# Nanobody variants against an Ig-like domain-containing protein from Characiphysae

Target sequence: MATASNEFKLIRPSDGERYNRSAVTLSCRLSPEISAVNMEIRWFKGTDCVCVYKDRHVTEGRGYEGRVSLFTQELERGNVSLQLRDCTRSDEGHYLCQVTDGDRTEEITVEMICKCS

Starting nanobody, numbered sequentially along the chain: DVQLVESGGGLVQPGGSLRLSCAASGFTSDIPQMSWFRQAPGKEREFIGAISVALDKPYYAVSEKGRFTISRDNSKNTLYLQMNSLRPEDTAVYYCAAQALYEEGGRFESEAYWGQGTLVTVSS

Here is the predicted structure of the unmutated complex.
């Protein structure tokens, strides 16, 4: 049974669209800003698992090694955004951000457009 | 052994509707989502949409304009694609896919499973 009253939703802030030929940020944040340090964070694209954070450990998905990261110092402020480096056109599309805290799961989709081609 | 079996394809006139089914069996790992894709002749495989298993909540490709609806029947472990207002350009082989997620050697791995596909032909 959930004991917390810390409800949250996931949002995609408009200031998360940064053009950088070496990196793209897929923005996802908790609202209100509560800590995600003890939560499970999963990022997916199509049939791929891109990145998983669980038990304070980040696992990079197969095919994304060295290209993805989370802003782990900002997890305590609810920033669960994904950084994807060295993007190509094959990386374009819809990503699913899924965050679980106990028995509560929230999700949003984030579209990635790579302007490097 | 993991199986995904699509059914419900066929010949339909423009403006018509079809409901595709995907029966899933043999999964023993965490399955975060199930998806529909299609591949028209001479084109790359195209994502249509997916459904989150945990929330039973569908989402669709940005180009999708609301003609297609994804749903699941948990009691039958079956994924559906309801297609309405069909057009000749919707002619394609439609594929069901599932992502299995598991932990091995201290890292998470995923494995994609695909059905054999079901052909949808839209022509007068």
């Amino acid at each position: 049974m959930a004991t917390a009253s810390n409800e949250f939703k996931l949002i995609r802030p408009s200031d998360g669209e940064r053009y950088n030929r070496s990196a793209v940020t897929l923005s996802c944040r908790l609202s209100p800003e509560i800590s995600a340090v003890n939560m499970e964070i999963r990022w997916f694209k199509g049939t791929d698992c891109v990145c998983v954070y669980k038990d304070r450990h980040v696992t990079e998905g197969r095919g994304y090694e060295g290209r993805v990261s989370l802003f782990t110092q900002e997890l305590e402020r609810g920033n669960v955004s994904l950084q994807l480096r060295d993007c190509t056109r094959s990386d374009e599309g819809h990503y699913l951000c899924q965050v679980t805290d106990g028995d509560r799961t929230e999700e949003i989709t984030v579209e990635m457009i790579c302007k490097c081609s | 052994d993991v199986q995904l079996v699509e059914s419900g394809g066929g010949l339909v006139q423009p403006g018509g509707s079809l409901r595709l089914s995907c029966a899933a069996s043999g999964f023993t790992s965490d399955i975060p989502q199930m998806s529909w894709f299609r591949q028209a002749p001479g084109k790359e495989r195209e994502f249509i949409g997916a459904i989150s298993v945990a929330l039973d909540k569908p989402y669709y490709a940005v180009s999708e304009k609301g003609r297609f609806t994804i749903s699941r029947d948990n009691s039958k472990n079956t994924l559906y694609l309801q297609m309405n207002s069909l057009r000749p350009e919707d002619t394609a082989v439609y594929y069901c896919a599932a992502q299995a997620l598991y932990e091995e050697g201290g890292r998470f791995e995923s494995e994609a499973y695909w059905g054999q596909g079901t052909l949808v032909t839209v022509s007068s």

All structures and effects on binding described here are computed, and none was measured in an experiment.

## 1. Q33I

In the binder's CDR1, Q33 hydrogen-bonds to the backbone of target G46. Isoleucine gives a predicted loss, so the starting design remains the parent. The mutant cannot be placed reliably on the target. Isoleucine has no polar group to make that bond, and in this background it apparently gains too little in exchange.

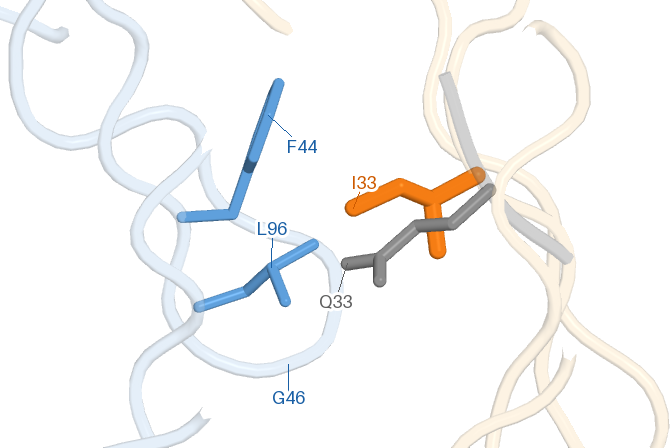
Q33I near target F44, G46 and L96, with the old side chain gray, the new one orange and target residues blue. In every panel, a dashed line is a polar contact in that particular model; the text counts only contacts that most of the models share.

## 2. A54Y

A54 in CDR2 just grazes target Q98. With tyrosine there, the mutant comes out far behind in the prediction. No dependable binding geometry emerges, possibly because there is too little room for an aromatic ring.

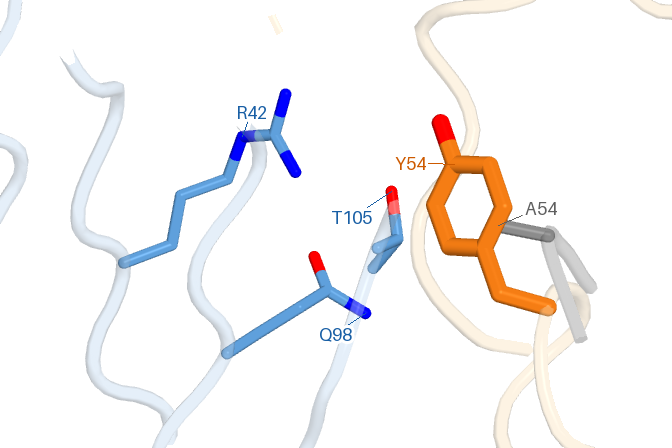
A54Y with target R42, Q98 and T105.

## 3. R107N

CDR3 residue R107 makes only glancing contact with target T59 and E60. Asparagine leaves predicted binding essentially unchanged, and the parent is kept. N107 still brushes target T59, and the arginine's charge seems to contribute little.

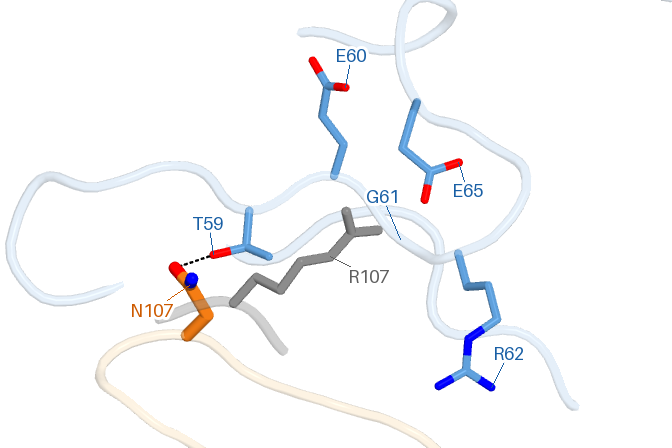
R107N beside target T59, E60, G61, R62 and E65.

## 4. D30Q and L55H

D30 in CDR1 forms a salt bridge with target R42, while L55 in CDR2 rests against target T105 and E107. The double mutant is predicted to bind much more weakly. Its placement is uncertain. Removing a charge pair and making a hydrophobic contact more polar could each hurt, but their effects cannot be separated.

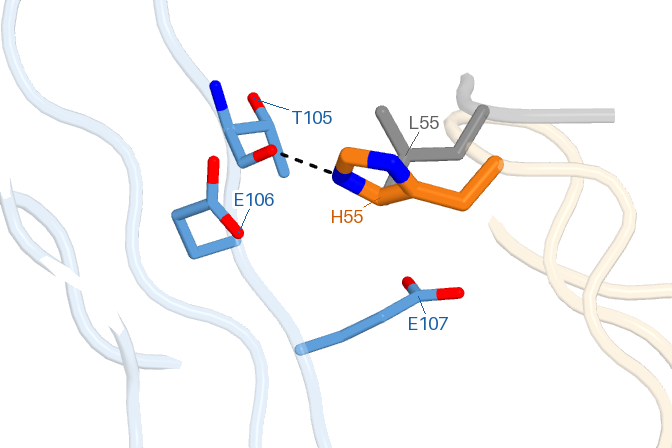
L55H with target T105, E106 and E107.

## 5. L101Y

L101 in CDR3 lies against target R42 and C49. With tyrosine, the modelled interface deteriorates sharply. There is no trustworthy complex to inspect, but a space that suits leucine may not accept a longer, rigid ring.

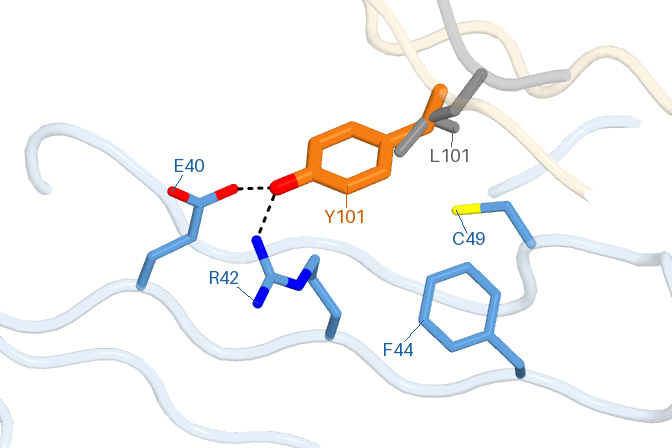
L101Y among target E40, R42, F44 and C49.

## 6. Q99L

Q99 in CDR3 contacts target F44, T47, D48 and C49, and hydrogen-bonds to the backbone of T47 and D48. Leucine brings a large predicted gain, and this mutant becomes the parent.

L99 keeps contact with target F44, T47 and D48 while giving up the hydrogen bonds. A buried amide must shed its water, so its bonds may bring little net benefit. A nonpolar side chain of similar size probably suits the surface beside target F44 better.

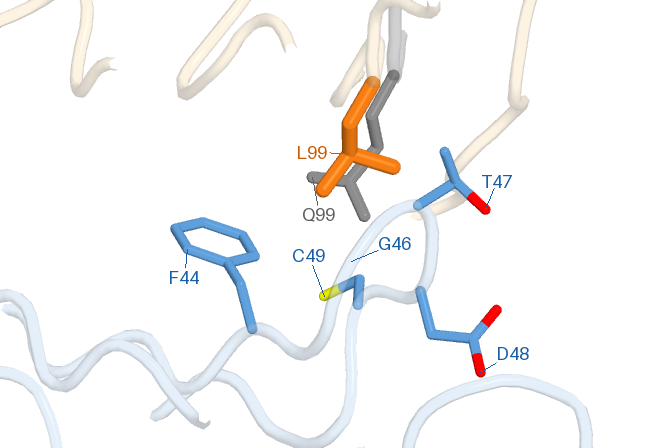
Q99L with target F44, G46, T47, D48 and C49.

## 7. Q33I and K57T

This mutant replaces Q33, the hydrogen-bond partner of the target's G46 backbone, together with CDR2 residue K57, which has no consistent target contact. It comes out far ahead in the prediction, and both substitutions join Q99L in the parent.

I33 now leans on target F44, and T57 contacts target L96 and hydrogen-bonds to target E107. Binder S35 gains a hydrogen bond to target T47, and binder Y59 settles against target G46, bonding to its backbone. Meanwhile binder L99 leaves target D48, and binder A112 and W114 leave target T47.

Q33I alone was unfavorable in the starting design, so context may matter: I33 could now share a hydrophobic patch with L99 while Y59 takes over the backbone bond. Alternatively, K57T may supply the gain, since neither substitution is tested alone in this background.

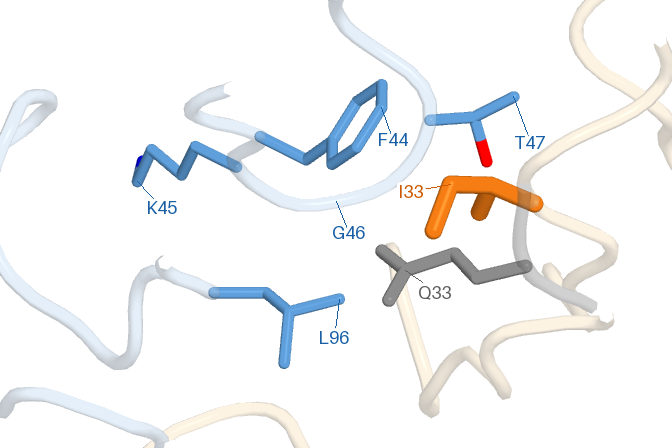
Q33I with target F44, K45, G46, T47 and L96.

## 8. R107G and F108Y

In CDR3, R107 skims target T59, while F108 covers target V52, K54 and T59 and bonds to T59 through its own backbone. The mutant is level with the parent by the score and is not carried forward.

Y108 keeps those contacts and adds a hydrogen bond to target E40, and G107 lightly touches target H57 and T59. Binder E103 also no longer sits near the like-charged target D55. These apparent benefits yield no net gain, which the contacts do not explain.

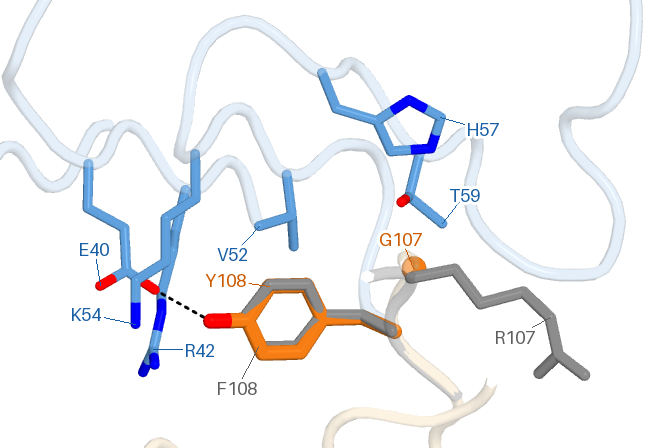
F108Y and R107G with target E40, R42, V52, K54, H57 and T59.

## 9. S110I

In the current parent, CDR3 residue S110 has only marginal contact with target C49 and R62. Isoleucine causes a large predicted loss.

I110 presses against target C49, and binder S52 and A97 pick up contacts. However, binder T57, Y59 and L101 lose their packing against target L96, G46 and F44, respectively. The larger side chain may nudge the whole nanobody out of its better seating.

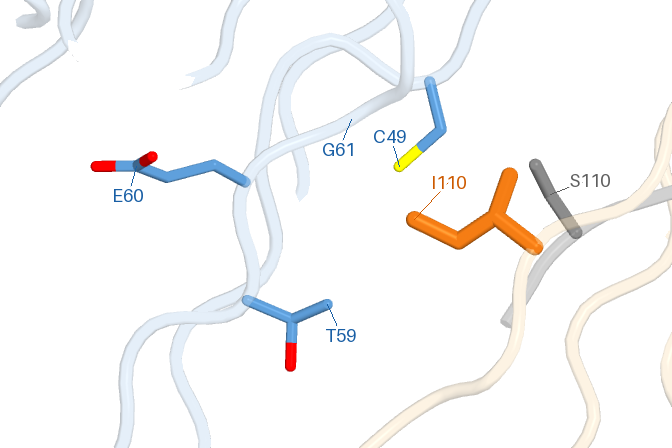
S110I near target C49, T59, E60 and G61.

## 10. L99A

Binder L99 sits against target F44, T47 and C49. Trimmed to alanine, it gives a mutant that is inferior by the score. A99 reaches only target T47, and binder F37, T57 and Y59 lose packing as well. Being nonpolar appears insufficient here, as the side chain probably also has to fill the space.

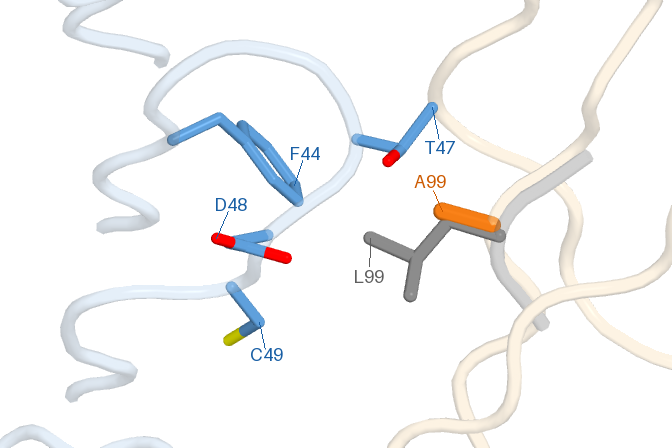
L99A with target F44, T47, D48 and C49.

## 11. Y59H

Y59 in CDR2 contacts target G46, H94 and L96 and hydrogen-bonds to the G46 backbone. The histidine mutant is predicted to bind more weakly.

H59 lies against target L96 and E107 and hydrogen-bonds to target E107 and T109. The link to target G46 is gone, and binder S35 and F47 also let go of that loop. Tyrosine's longer reach probably secures the loop, a role the new bonds do not replace.

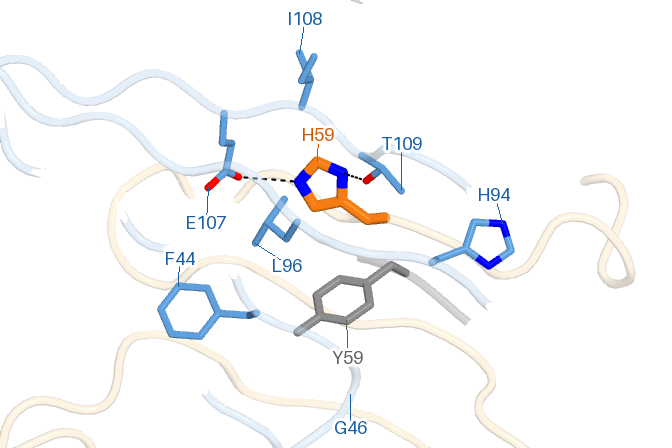
Y59H with target G46, H94, L96, E107 and T109.

## 12. L55I

Binder L55 lies along a target strand at T105, E106 and E107. Its isomer isoleucine puts the mutant far behind in the prediction.

I55 retains target T105 and E107 but loses E106. Binder T57 parts from target L96 and E107, and binder S35 loses its bond to target T47. Branching closer to the backbone may fit this strand poorly and displace neighboring CDR2 residues.

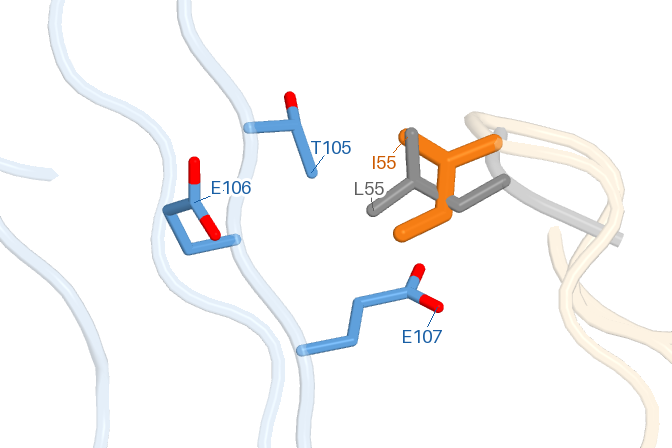
L55I beside target T105, E106 and E107.

## 13. P32V

P32 in CDR1 touches target F44. Valine makes no appreciable difference to the prediction, so proline stays. V32 meets the same ring, suggesting that either compact nonpolar residue serves. The salt bridge from binder D30 to target R42 and the backbone bond from binder F108 to target T59 both disappear, so neither may be essential.

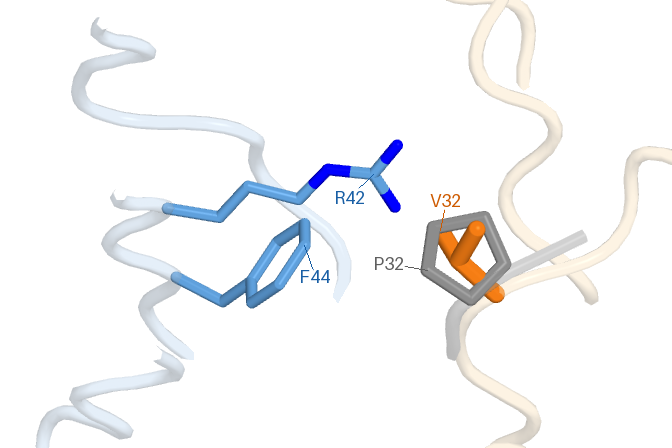
P32V with target R42 and F44.

## 14. L99W and E103L

Binder L99 contacts target F44, T47 and C49. Further along CDR3, E103 forms a salt bridge with target K54 but lies near the negative target D55. Replacing both gives a large predicted loss.

The mutant has no reliably modelled position on the target. Tryptophan may overfill the leucine site, and losing the salt bridge may outweigh any relief from repulsion, but either substitution could be responsible.

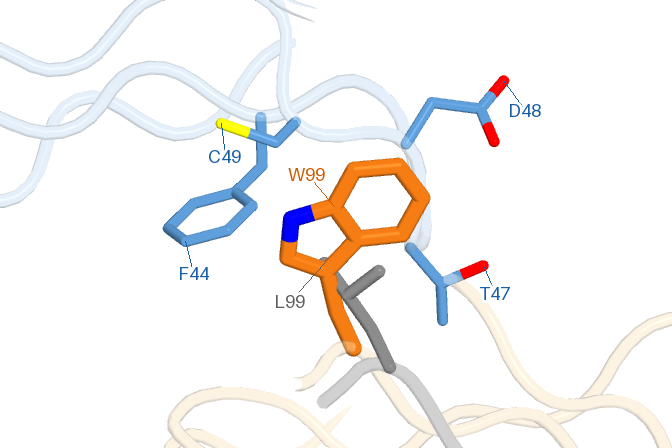
L99W with target F44, T47, D48 and C49.

## 15. A50Y and S110E

A50 in CDR2 only just reaches target G46, and S110 in CDR3 brushes target C49 and R62. The double mutant is far inferior by the score.

Y50 contacts target G46 and L96 and bonds to the L96 backbone. E110 contacts target C49, G61 and R62, with hydrogen bonds to the backbone of C49 and R62. Yet binder S35 loses target T47, and binder T57 loses target L96 and E107. Added bulk at one or both sites probably creates local contacts at the expense of the overall fit.

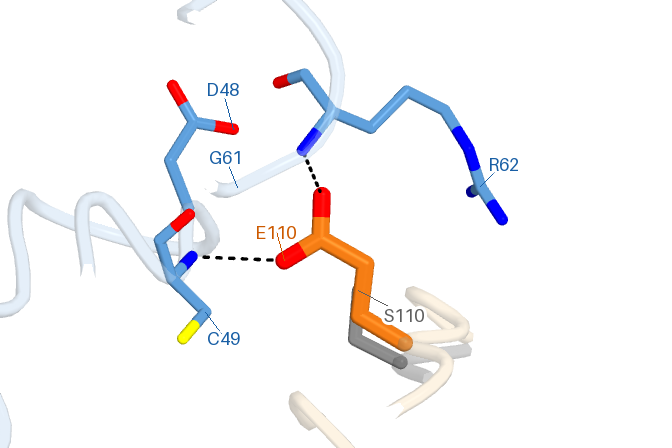
S110E near target D48, C49, G61 and R62.

## 16. A112V

A112 in CDR3 has no persistent target contact in the parent. With valine, the modelled interface improves, and the substitution is carried forward.

V112 reaches target T47, and binder T57 now also rests against target E107. The extra methyl groups seem to close a small gap without disturbing the surrounding contacts.

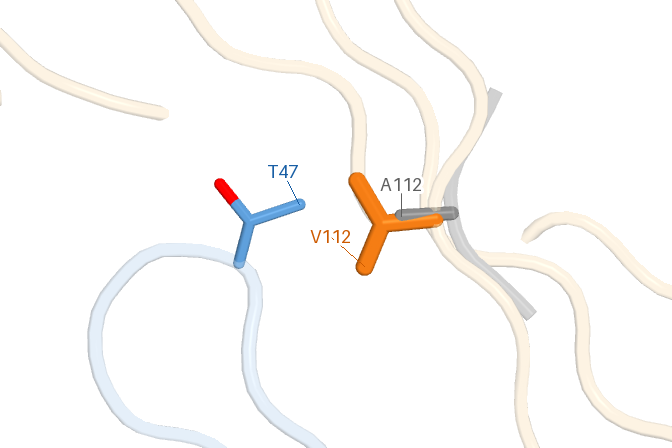
A112V beside target T47.

## 17. R107L

In the new parent, binder R107 lies against target H57 and hydrogen-bonds to it. Leucine is about neutral in the prediction, and arginine is retained. L107 merely grazes target T59. Together with the asparagine and glycine variants, this suggests that the side chain here matters little.

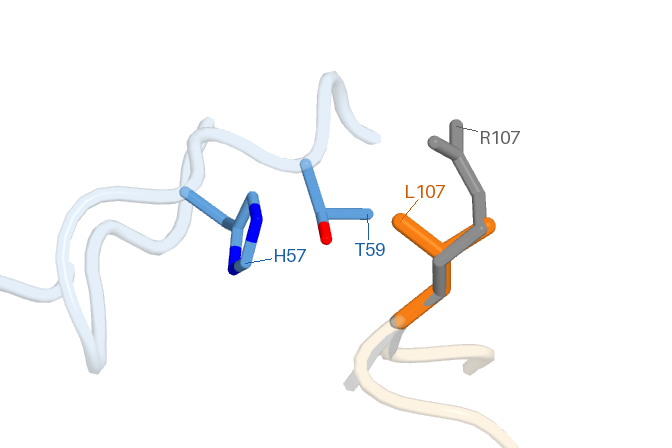
R107L with target H57 and T59.

## 18. P32S and I33F

The CDR1 neighbors P32 and I33 both contact target F44. With serine and phenylalanine in their places, the nanobody is predicted to bind far more weakly. No convincing bound arrangement is found. Serine may loosen the loop and weaken nonpolar contact, while phenylalanine may crowd target F44, but neither effect is isolated.

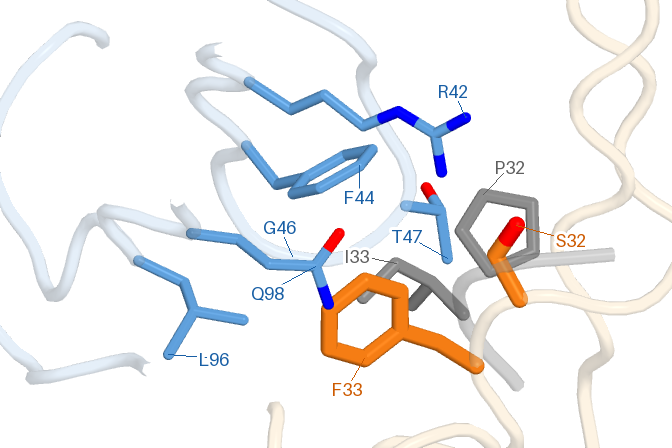
I33F and P32S with target R42, F44, G46, T47, L96 and Q98.

## The best design and what the target favors

The best design is mutant 16, which carries Q33I, K57T, Q99L and A112V. It comes out far ahead of the start in the prediction, and its interface is modelled with confidence.

Final sequence: DVQLVESGGGLVQPGGSLRLSCAASGFTSDIPIMSWFRQAPGKEREFIGAISVALDTPYYAVSEKGRFTISRDNSKNTLYLQMNSLRPEDTAVYYCAALALYEEGGRFESEVYWGQGTLVTVSS

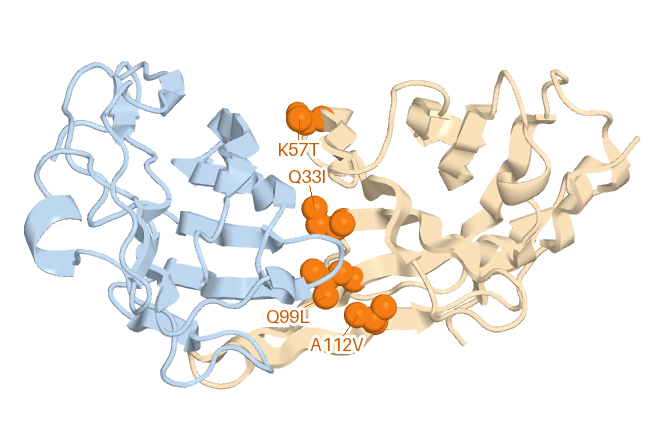
The final complex, with the target pale blue, the binder pale orange and the side chains that differ from the start as orange spheres.

The predictions favor modestly sized nonpolar side chains around target F44, T47 and C49, supplied by binder P32, I33, L99, L101 and V112. The clearest evidence is at position 99, where leucine beats glutamine and alanine, and at 112, where valine beats alanine. The target's G46–T47 loop is also held by packing from binder F37 and F47 and by hydrogen bonds from S35 and Y59, with tyrosine preferred over histidine at 59.

Along the target's T105–E107 stretch, the favored arrangement has leucine at binder position 55 and small hydroxyl-bearing residues, S52 and T57, bonding to target E107. Binder F108 provides an aromatic cover for target V52, K54 and T59. Binder D30 and E103 pair with target R42 and K54, though the value of each salt bridge is not isolated. Position 107 is tolerant, and 32 accepts valine.

The predictions argue against tyrosine at binder positions 54 and 101 and isoleucine at 55 and 110. Large aromatics at 33, 50 and 99 and glutamate at 110 are also suspect, although each appears only in a double mutant. Extra contacts are favored only where the rest of the interface stays well seated.